The target is the UPF0102 protein GCM10010995_04080 from Fastidiosibacteraceae, or possibly one domain of it. Its binding site combines a hydrophobic loop, nearby acidic residues and a helical surface bearing lysines and glutamines.

Target sequence: MSRSIGGEAENKALVFLETQGFSLIAKNFLTPLGEIDLIGQIADVLIFVEVKARKSAQFGSALEMVTKSKQIKVRKTAQVFLQQHPHYQHAECRFDVIGMTGDDIQWVQAAF

The binder is an antibody Fv, with its heavy and light chains each numbered sequentially.

Starting design: VH: QITLKESGPTLVKPTQTLTLTCTVSGFSLTDYDVHWIRQPPGKALEWLGVITSKGRTIYNAAFMSRLTITKDNSKNQVVLTMNNMDPVDTATYYCARLDPITDGYDYWGQGTLVTVSS VL: DIQMTQSPSSLSASVGDRVTITCKASQDILQLLAWYQQKPGKAPKLLIYDASNLQTGVPDRFSGSGYGTDFTFTISSLQPEDIATYFCQQSVGWPITFGQGTKLEIK

A model of the two together, with the target as the first chain:
């Protein structure tokens, strides 16, 4: 079995985020409506992260790789996460996108 | 044009294994989750399980011990296998795709009635 | 499992009447509720999503409201083609569950 490009990108993104103070809460959190790649905290901010694997020559914002449909899916899934984890219900929340091009990282904070 | 179509046997004997194939068109199985849902005659819909675009499966706990959902992305096929069929499993079986924008199943197959009897 | 309970189980009304159907969830499902129309021998058709939003192509006489556990589906002026069974569906948790349905008939 070969590891998917998306799965490898998610692992690399997590390692990078941890160097930035990110504490992982959940990975690949799945509801009937969708999946969030990474959920964690930096300080008191709860961060929902979408990871996109990009081709090596690609430039521009990683947010452009996240469709409006995917943004809606992530927001709805985050609502379910908050319902299931009541102590985060009043946390400041943020939706980030990480673009992975090999080992190169574009981190778009508060992307949507 | 987006379509889903269930195919397989319409009559199954008790204890036998049911295999149904959902053939999809107009969308990619790598982009959408496909669910199996059944409806016993005159009764409510029952969710059986899902195979996600990434290939993860979630099964209804009530059927988990005898249910398998697989897919072949290149053939546009999703396959339901349900072991140890019983007359109470008589139902119309649907495959449907879930639309994350609408929270609902925007496209369904026409359904196939599977009767379980001796 | 999240149980979805509809009221009434059946309903007779005249053309032009306002029809109201309710759906109650056994736990908080936010606004993540859909309403479907099903005619005999056919697959369900999505009418309402996120409790209150009309699906594309659905007439505006159909509406929905609610949040949390109590939801309402309304047909403002019943038409002959609205004869069907209507049911709700939650998408918050596994397994996805459906209401038992409300059969709507014309007097």
């Amino acid at each position: 079995m070969s590891r998917s490009i998306g799965g490898e990108a998610e692992n690399k993104a997590l390692v990078f985020l941890e160097t930035q103070g990110f504490s992982l809460i959940a990975k690949n959190f799945l509801t009937p409506l969708g999946e969030i790649d990474l959920i964690g905290q930096i300080a008191d901010v709860l961060i929902f992260v979408e990871v996109k694997a990009r081709k090596s020559a690609q430039f521009g914002s990683a947010l452009e790789m996240v469709t409006k449909s995917k943004q809606i899916k992530v927001r709805k899934t985050a609502q379910v996460f908050l319902q299931q984890h009541p102590h985060y219900q009043h946390a400041e929340c943020r939706f980030d996108v990480i673009g992975m091009t090999g080992d190169d990282i574009q981190w778009v904070q508060a992307a949507f | 044009q987006i379509t889903l179509k269930e195919s397989g046997p319409t009559l199954v004997k008790p204890t036998q294994t049911l295999t149904l194939t959902c053939t999809v068109s107009g969308f990619s199985l790598t982009d959408y989750d496909v669910h199996w849902i059944r409806q016993p005659p005159g009764k409510a819909l029952e969710w059986l399980g899902v195979i996600t675009s990434k290939g993860r499966t979630i099964y209804n706990a009530a059927f988990m011990s005898r249910l398998t959902i697989t897919k072949d992305n290149s053939k546009n096929q999703v396959v339901l296998t349900m072991n140890n069929m019983d007359p109470v499993d008589t139902a119309t079986y649907y495959c449907a795709r879930l639309d994350p924008i609408t929270d609902g199943y925007d496209y369904w197959g026409q359904g196939t009635l599977v009767t379980v009897s001796s | 499992d999240i149980q979805m309970t509809q009221s009434p189980s059946s309903l007779s009304a005249s053309v032009g009447d306002r029809v109201t159907i309710t759906c109650k969830a056994s736990q908080d499902i936010l606004q993540l509720l859909a309403w479907y129309q099903q005619k005999p021998g056919k697959a369900p058709k999505l009418l309402i999503y996120d409790a209150s939003n009309l699906q594309t192509g659905v007439p505006d006489r159909f509406s929905g409201s609610g949040y949390g556990t109590d939801f309402t589906f309304t047909i403002s002026s019943l038409q002959p083609e609205d004869i069907a069974t209507y049911f709700c569906q939650q998408s918050v948790g596994w397994p996805i569950t459906f209401g038992q349905g409300t059969k709507l008939e014309i007097k």

All structures and binding effects described here are computed, not measured.

In the starting model, light-chain loops gather around target L30, T31, P32 and L33 and reach Q79 and Q83. Heavy CDR-H2 pairs with target E10, E35 and D37, while heavy D103 and light D50 form salt bridges with target K76. Each new design is made from the best design so far and compared with it.

What happens with heavy R56→L, heavy L98→V and light W94→M? Heavy R56 hydrogen-bonds to the target N28 backbone, rests on L30 and pairs with E35. Heavy L98 grazes target P32, and light W94 covers target L30, T31 and P32.

Prediction: The design scores far below the start. No reliable pose emerges, so its contacts are unknown. Changing two well-connected side chains around target L30 may be too costly, but the edits cannot be judged separately.

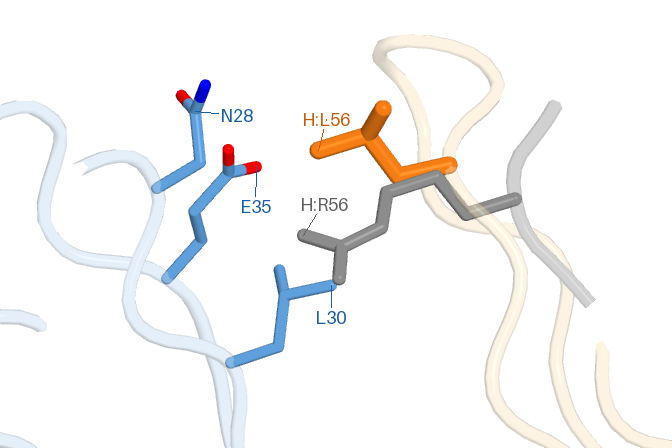
Heavy R56→L near target N28, L30 and E35, with the old side chain gray, the new one orange and target residues blue. Dashes in these pictures mark polar contacts in a single prediction; the text goes by what most predictions agree on, which may be fewer bonds.

How does the binder fare with light D28→Q, G93→E and I96→Y? Light D28 makes a backbone hydrogen bond with target Q83, while light G93 brushes target P32 and light I96 sits against it.

Prediction: This combination is computed to be strongly unfavorable and is dropped. The binder cannot be placed with confidence. One possibility is that glutamate and tyrosine crowd the space where CDR-L3 receives target P32.

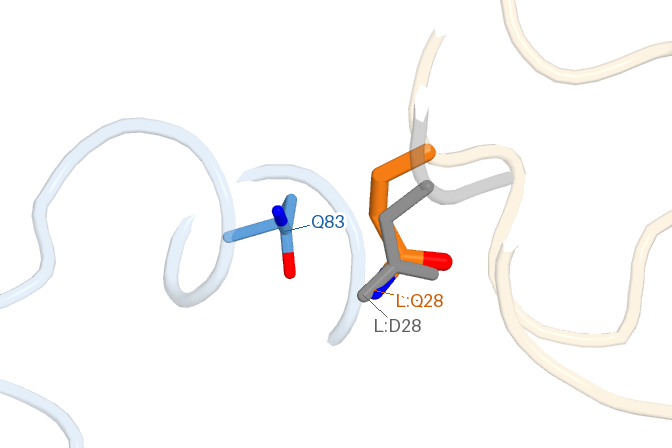
Light D28→Q beside target Q83.

What follows from heavy D103→G with light L32→V and S91→D? All three original residues contact target L33, and heavy D103 also pairs with target K76.

Prediction: The design scores about level with the start, which is kept. The glycine loses the salt bridge and only skims target L33 and K76, and light D91 only skims target P32 and L33. Light V32 still meets target L33, and light V92 settles against target V80, perhaps offsetting the losses.

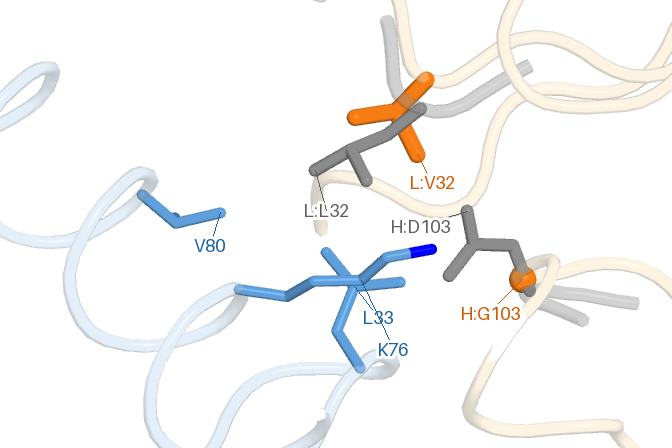
Heavy D103→G and light L32→V with target L33, K76 and V80.

What do heavy L98→I and light W94→S do together? The leucine scarcely reaches target P32, whereas the tryptophan spans target L30 through P32.

Prediction: Computed binding is essentially unchanged, and neither edit is kept. Serine retains only target P32, but heavy I98 meets target L33, and heavy W47, R56 and I58 gain packing against target P32, E35 and T31, respectively. Heavy K54 loses its bridge to target E35, and light L32 leaves target L33. The heavy chain may be compensating for the missing ring.

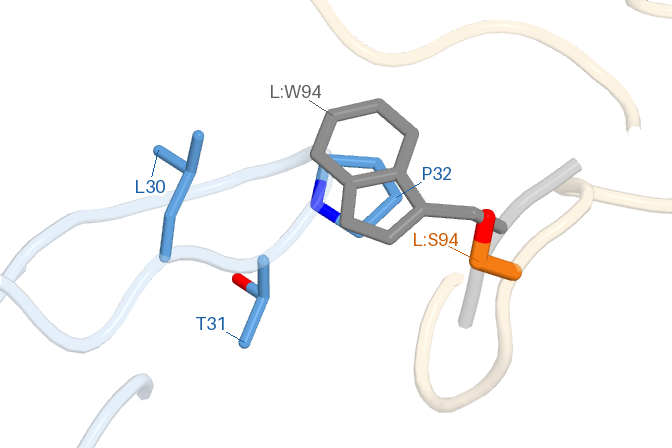
Light W94→S with target L30, T31 and P32.

What if light W94→S comes with light Q31→N and V92→F instead? Light W94 lies across target L30 through P32, light Q31 grazes target Q79, and light V92 lightly touches target T31, P32, V80 and Q83.

Prediction: This design is predicted to bind more weakly, so the start stands. Light F92 packs against target V80 and Q83, and heavy I58 gains target T31 and P32. However, light S94 holds only target P32, light N31 has no lasting contact, light D28 loses its hydrogen bond, and light L32 leaves target L33. These losses plausibly outweigh the added packing.

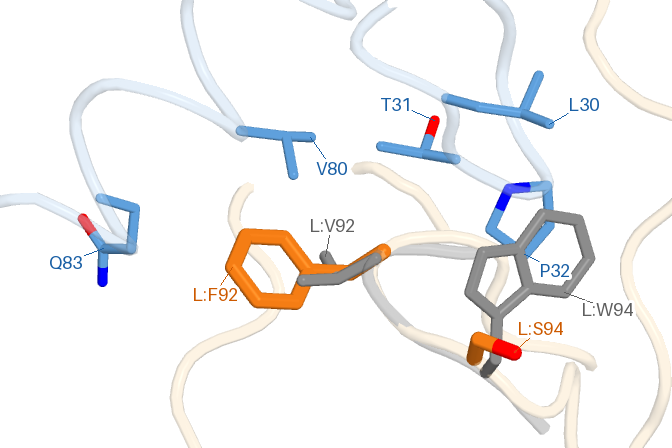
Light V92→F and W94→S with target L30, T31, P32, V80 and Q83.

What comes of heavy K54→R with light D28→H and V92→F? Heavy K54 bridges to target E10, E35 and D37. Light D28 has its backbone bond with target Q83, and light V92 sits loosely between the target's loop and helix.

Prediction: The design scores above the start and becomes the best design so far. Light F92 lies against target V80, Q83 and Q84, light H28 rests on target Q83, and light L30 gains target V80. Heavy R54 pairs with target E35 and D37, though close to the like charge of K70, and heavy R56 adds packing against target E35. Fuller coverage of the helix is a likely benefit, but no edit is isolated.

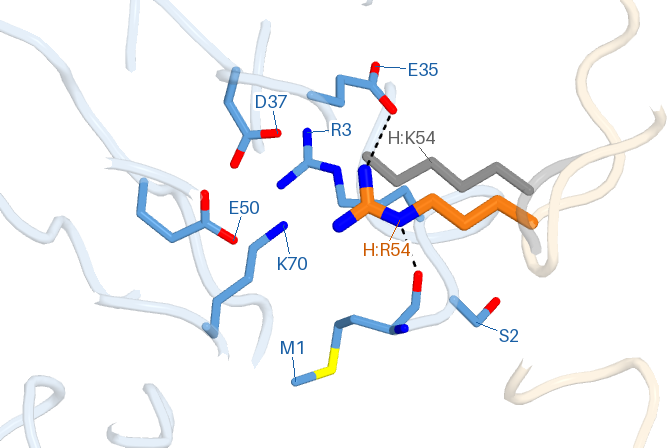
Heavy K54→R among target residues including E35, D37, E50 and K70.

What is the effect of heavy S53→F, heavy P100→W and light F92→W? Heavy S53 has no stable target contact, heavy P100 leans on target K73, and light F92 covers target V80, Q83 and Q84.

Prediction: The edits are computed to be unfavorable and are discarded. Heavy F53 finds no partner, while heavy W100 meets target S69 and K73, with a backbone hydrogen bond to the latter. Light W92 keeps the helix contacts and hydrogen-bonds to target Q83. Light H28 trades packing for a backbone bond there, and light L30 loses target V80. These contacts do not readily explain the decline.

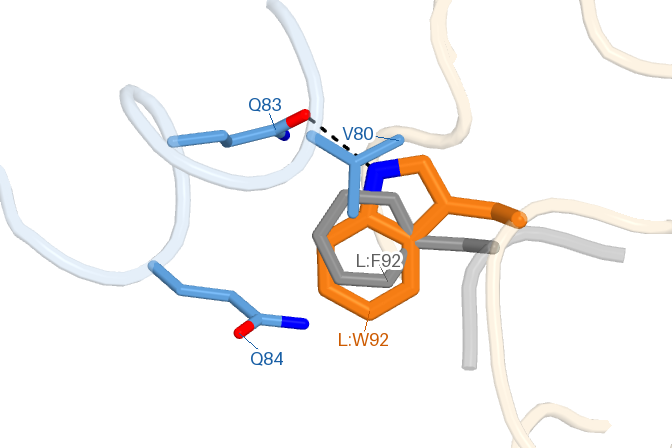
Light F92→W with target V80, Q83 and Q84.

How do light H28→S and W94→I affect the complex? The histidine rests on target Q83. The tryptophan covers target L30 through P32 and now also hydrogen-bonds to the target L30 backbone.

Prediction: The design is predicted to bind far more weakly and is set aside. Serine hardly reaches target Q83, and isoleucine keeps target T31 and P32 but loses L30. Heavy R56 trades its hydrogen bond to target N28 for packing, and light L30 loses target V80. Loosening loop and helix contacts together may be responsible, since an earlier design tolerates losing the tryptophan.

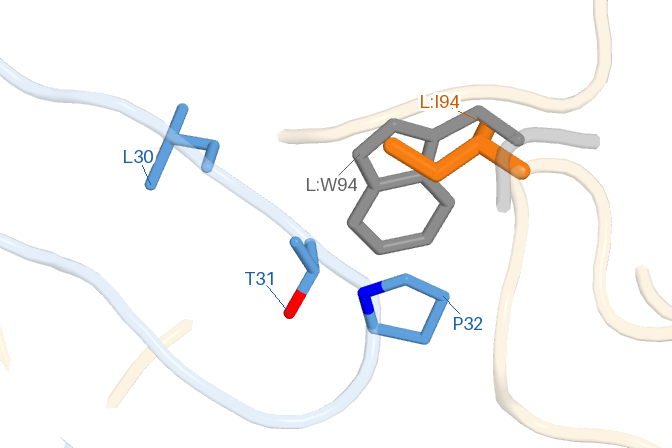
Light W94→I with target L30, T31 and P32.

What does heavy L98→R do alone? This CDR-H3 leucine makes only glancing contact with target P32.

Prediction: The edit is computed to be favorable and is carried forward. Arginine hydrogen-bonds to the backbone of target P32 and L33. Its long side chain offers donors to the loop's carbonyls, which leucine, valine and isoleucine cannot do, and this apparently outweighs its nearness to positively charged target K73.

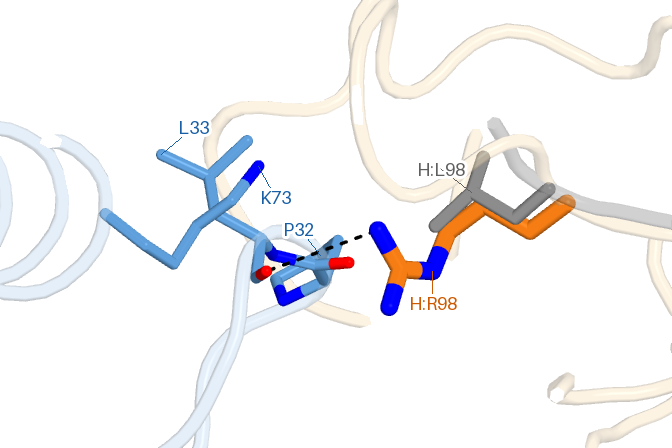
Heavy L98→R with target P32, L33 and K73.

Where do heavy R56→S and D103→F lead? The arginine engages target N28, L30 and E35. The aspartate touches target L33 and now pairs with both K73 and K76.

Prediction: The result scores far below the best design so far. Serine merely brushes target S4, while phenylalanine contacts target L33, I72, K73 and K76 without balancing any charge. Heavy R54 loses its bridge to target E35, and heavy R98 and P100 lose hydrogen bonds to target L33 and K73, respectively. The added packing probably cannot replace so much of the polar network.

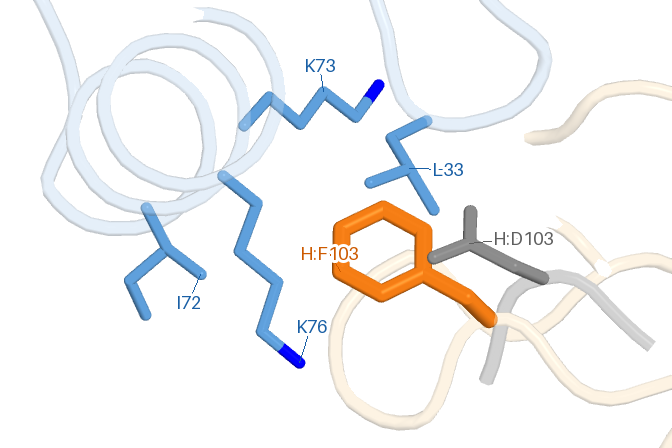
Heavy D103→F with target L33, I72, K73 and K76.

What about heavy R56→G, heavy P100→I and light I96→V? Heavy R56 holds target N28, L30 and E35, heavy P100 makes a backbone hydrogen bond with target K73, and light I96 contacts target P32.

Prediction: This set is computed to be highly unfavorable and is not kept. Heavy I100 packs against target K73 and light V96 retains target P32, but the glycine makes no lasting contact. Heavy R98 loses its bond to target L33, although it is also no longer close to K73. Lost hydrogen bonds and more flexible heavy-chain loops could both contribute.

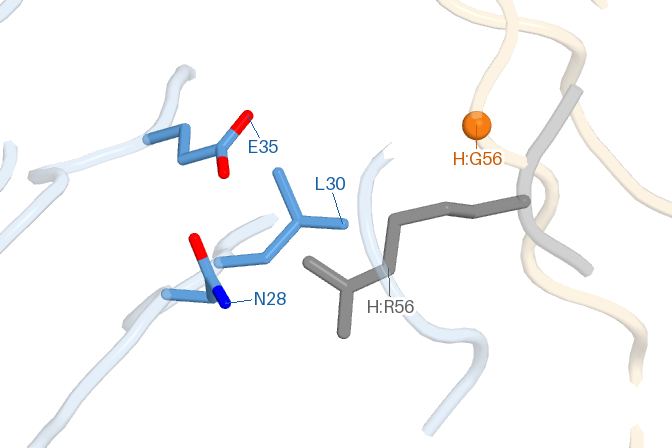
Heavy R56→G with target N28, L30 and E35.

How does heavy R56→Q fare alongside light S91→I and G93→M? Heavy R56 again starts on target N28, L30 and E35. Both light residues graze target P32, and the serine also grazes target L33.

Prediction: The design scores about the same as the best design so far, which stays. Glutamine only skims target L30 and E35, and methionine skims target P32 and Q84. Heavy R98 and light W94 lose their bonds to target P32 and L30, respectively. Light I91 now presses on target L33 and may compensate, so arginine at heavy 56 is not indispensable in every setting.

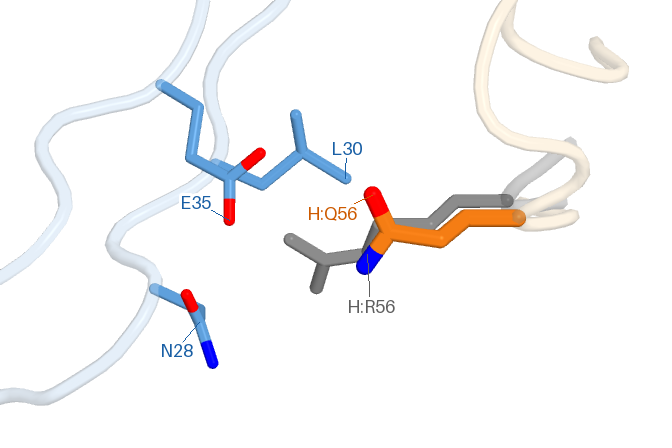
Heavy R56→Q with target N28, L30 and E35.

What results from heavy I101→D and light S91→V? Heavy I101 has no persistent target contact by this stage, and light S91 lightly touches target P32 and L33.

Prediction: The design is predicted to bind more tightly, and both edits are kept. The contacts reveal little, as heavy D101 just reaches target S69 and light V91 still only grazes target P32 and L33. Aspartate may suit the lysine-rich helix and valine the hydrophobic loop, but neither is tested alone.

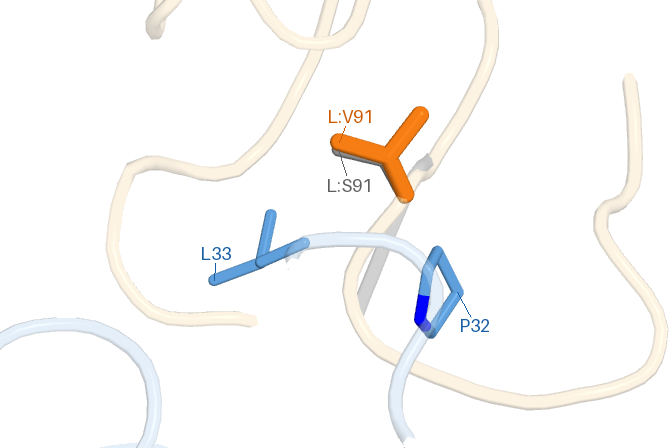
Light S91→V with target P32 and L33.

What changes with heavy I58→N? This CDR-H2 isoleucine lies against target L30.

Prediction: The edit is computed to be roughly neutral and is not adopted. Asparagine keeps only faint contact with target L30, while heavy R56 gains packing against target N28. Other side chains around target L30 probably cover it adequately.

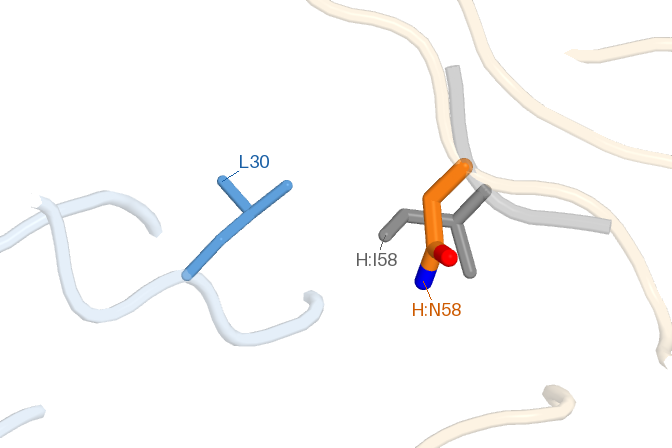
Heavy I58→N beside target L30.

What does heavy R54→T do? In the best design so far, this arginine forms salt bridges with target E10, E35 and D37.

Prediction: Modelled binding stays about the same, and the arginine is retained. Threonine has no stable target contact, and heavy T52 loses its packing against target L30. The salt bridges may contribute little overall, perhaps because pairing charges means stripping water from them.

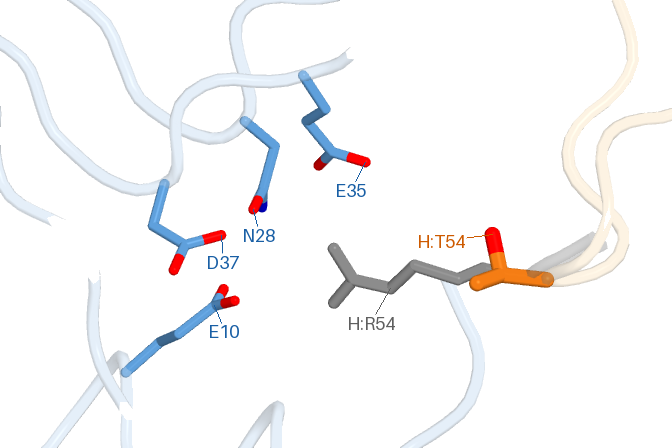
Heavy R54→T with target E10, N28, E35 and D37.

The best design overall carries heavy K54→R, L98→R and I101→D with light D28→H, S91→V and V92→F. It scores far above the start, and its interface is modelled with confidence.

Final design: VH: QITLKESGPTLVKPTQTLTLTCTVSGFSLTDYDVHWIRQPPGKALEWLGVITSRGRTIYNAAFMSRLTITKDNSKNQVVLTMNNMDPVDTATYYCARRDPDTDGYDYWGQGTLVTVSS VL: DIQMTQSPSSLSASVGDRVTITCKASQHILQLLAWYQQKPGKAPKLLIYDASNLQTGVPDRFSGSGYGTDFTFTISSLQPEDIATYFCQQVFGWPITFGQGTKLEIK

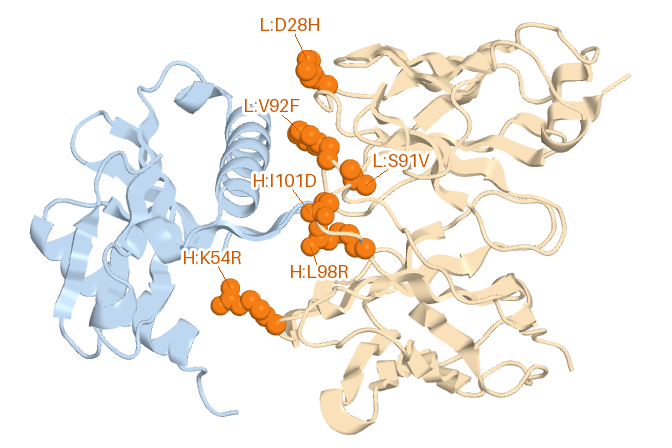
The final complex, with the target pale blue, the binder pale orange and side chains that differ from the start as orange spheres.

The predictions favor a binder that surrounds target L30 through L33 with hydrophobic side chains while hydrogen-bonding to that stretch's backbone. Light W94 does both, supported by light L32 and I96, and arginine at heavy 98 is the one improvement shown in isolation. Along the target helix, they favor phenylalanine at light 92 together with histidine at light 28 and leucine at light 30, covering target Q79, V80, Q83 and Q84. Aspartates at heavy 101, heavy 103 and light 50 suit the region around target K73 and K76, although one design loses heavy D103 without net cost.

Heavy 56 appears to prefer a long polar side chain, arginine or possibly glutamine, whereas heavy 54 and 58 are more forgiving than their contacts suggest. The warnings all come from combined edits: the predictions disfavor leucine, serine or glycine at heavy 56, shrinking light 28 and 94 together, glutamate at light 93 with tyrosine at light 96, and adding several large aromatic rings at once.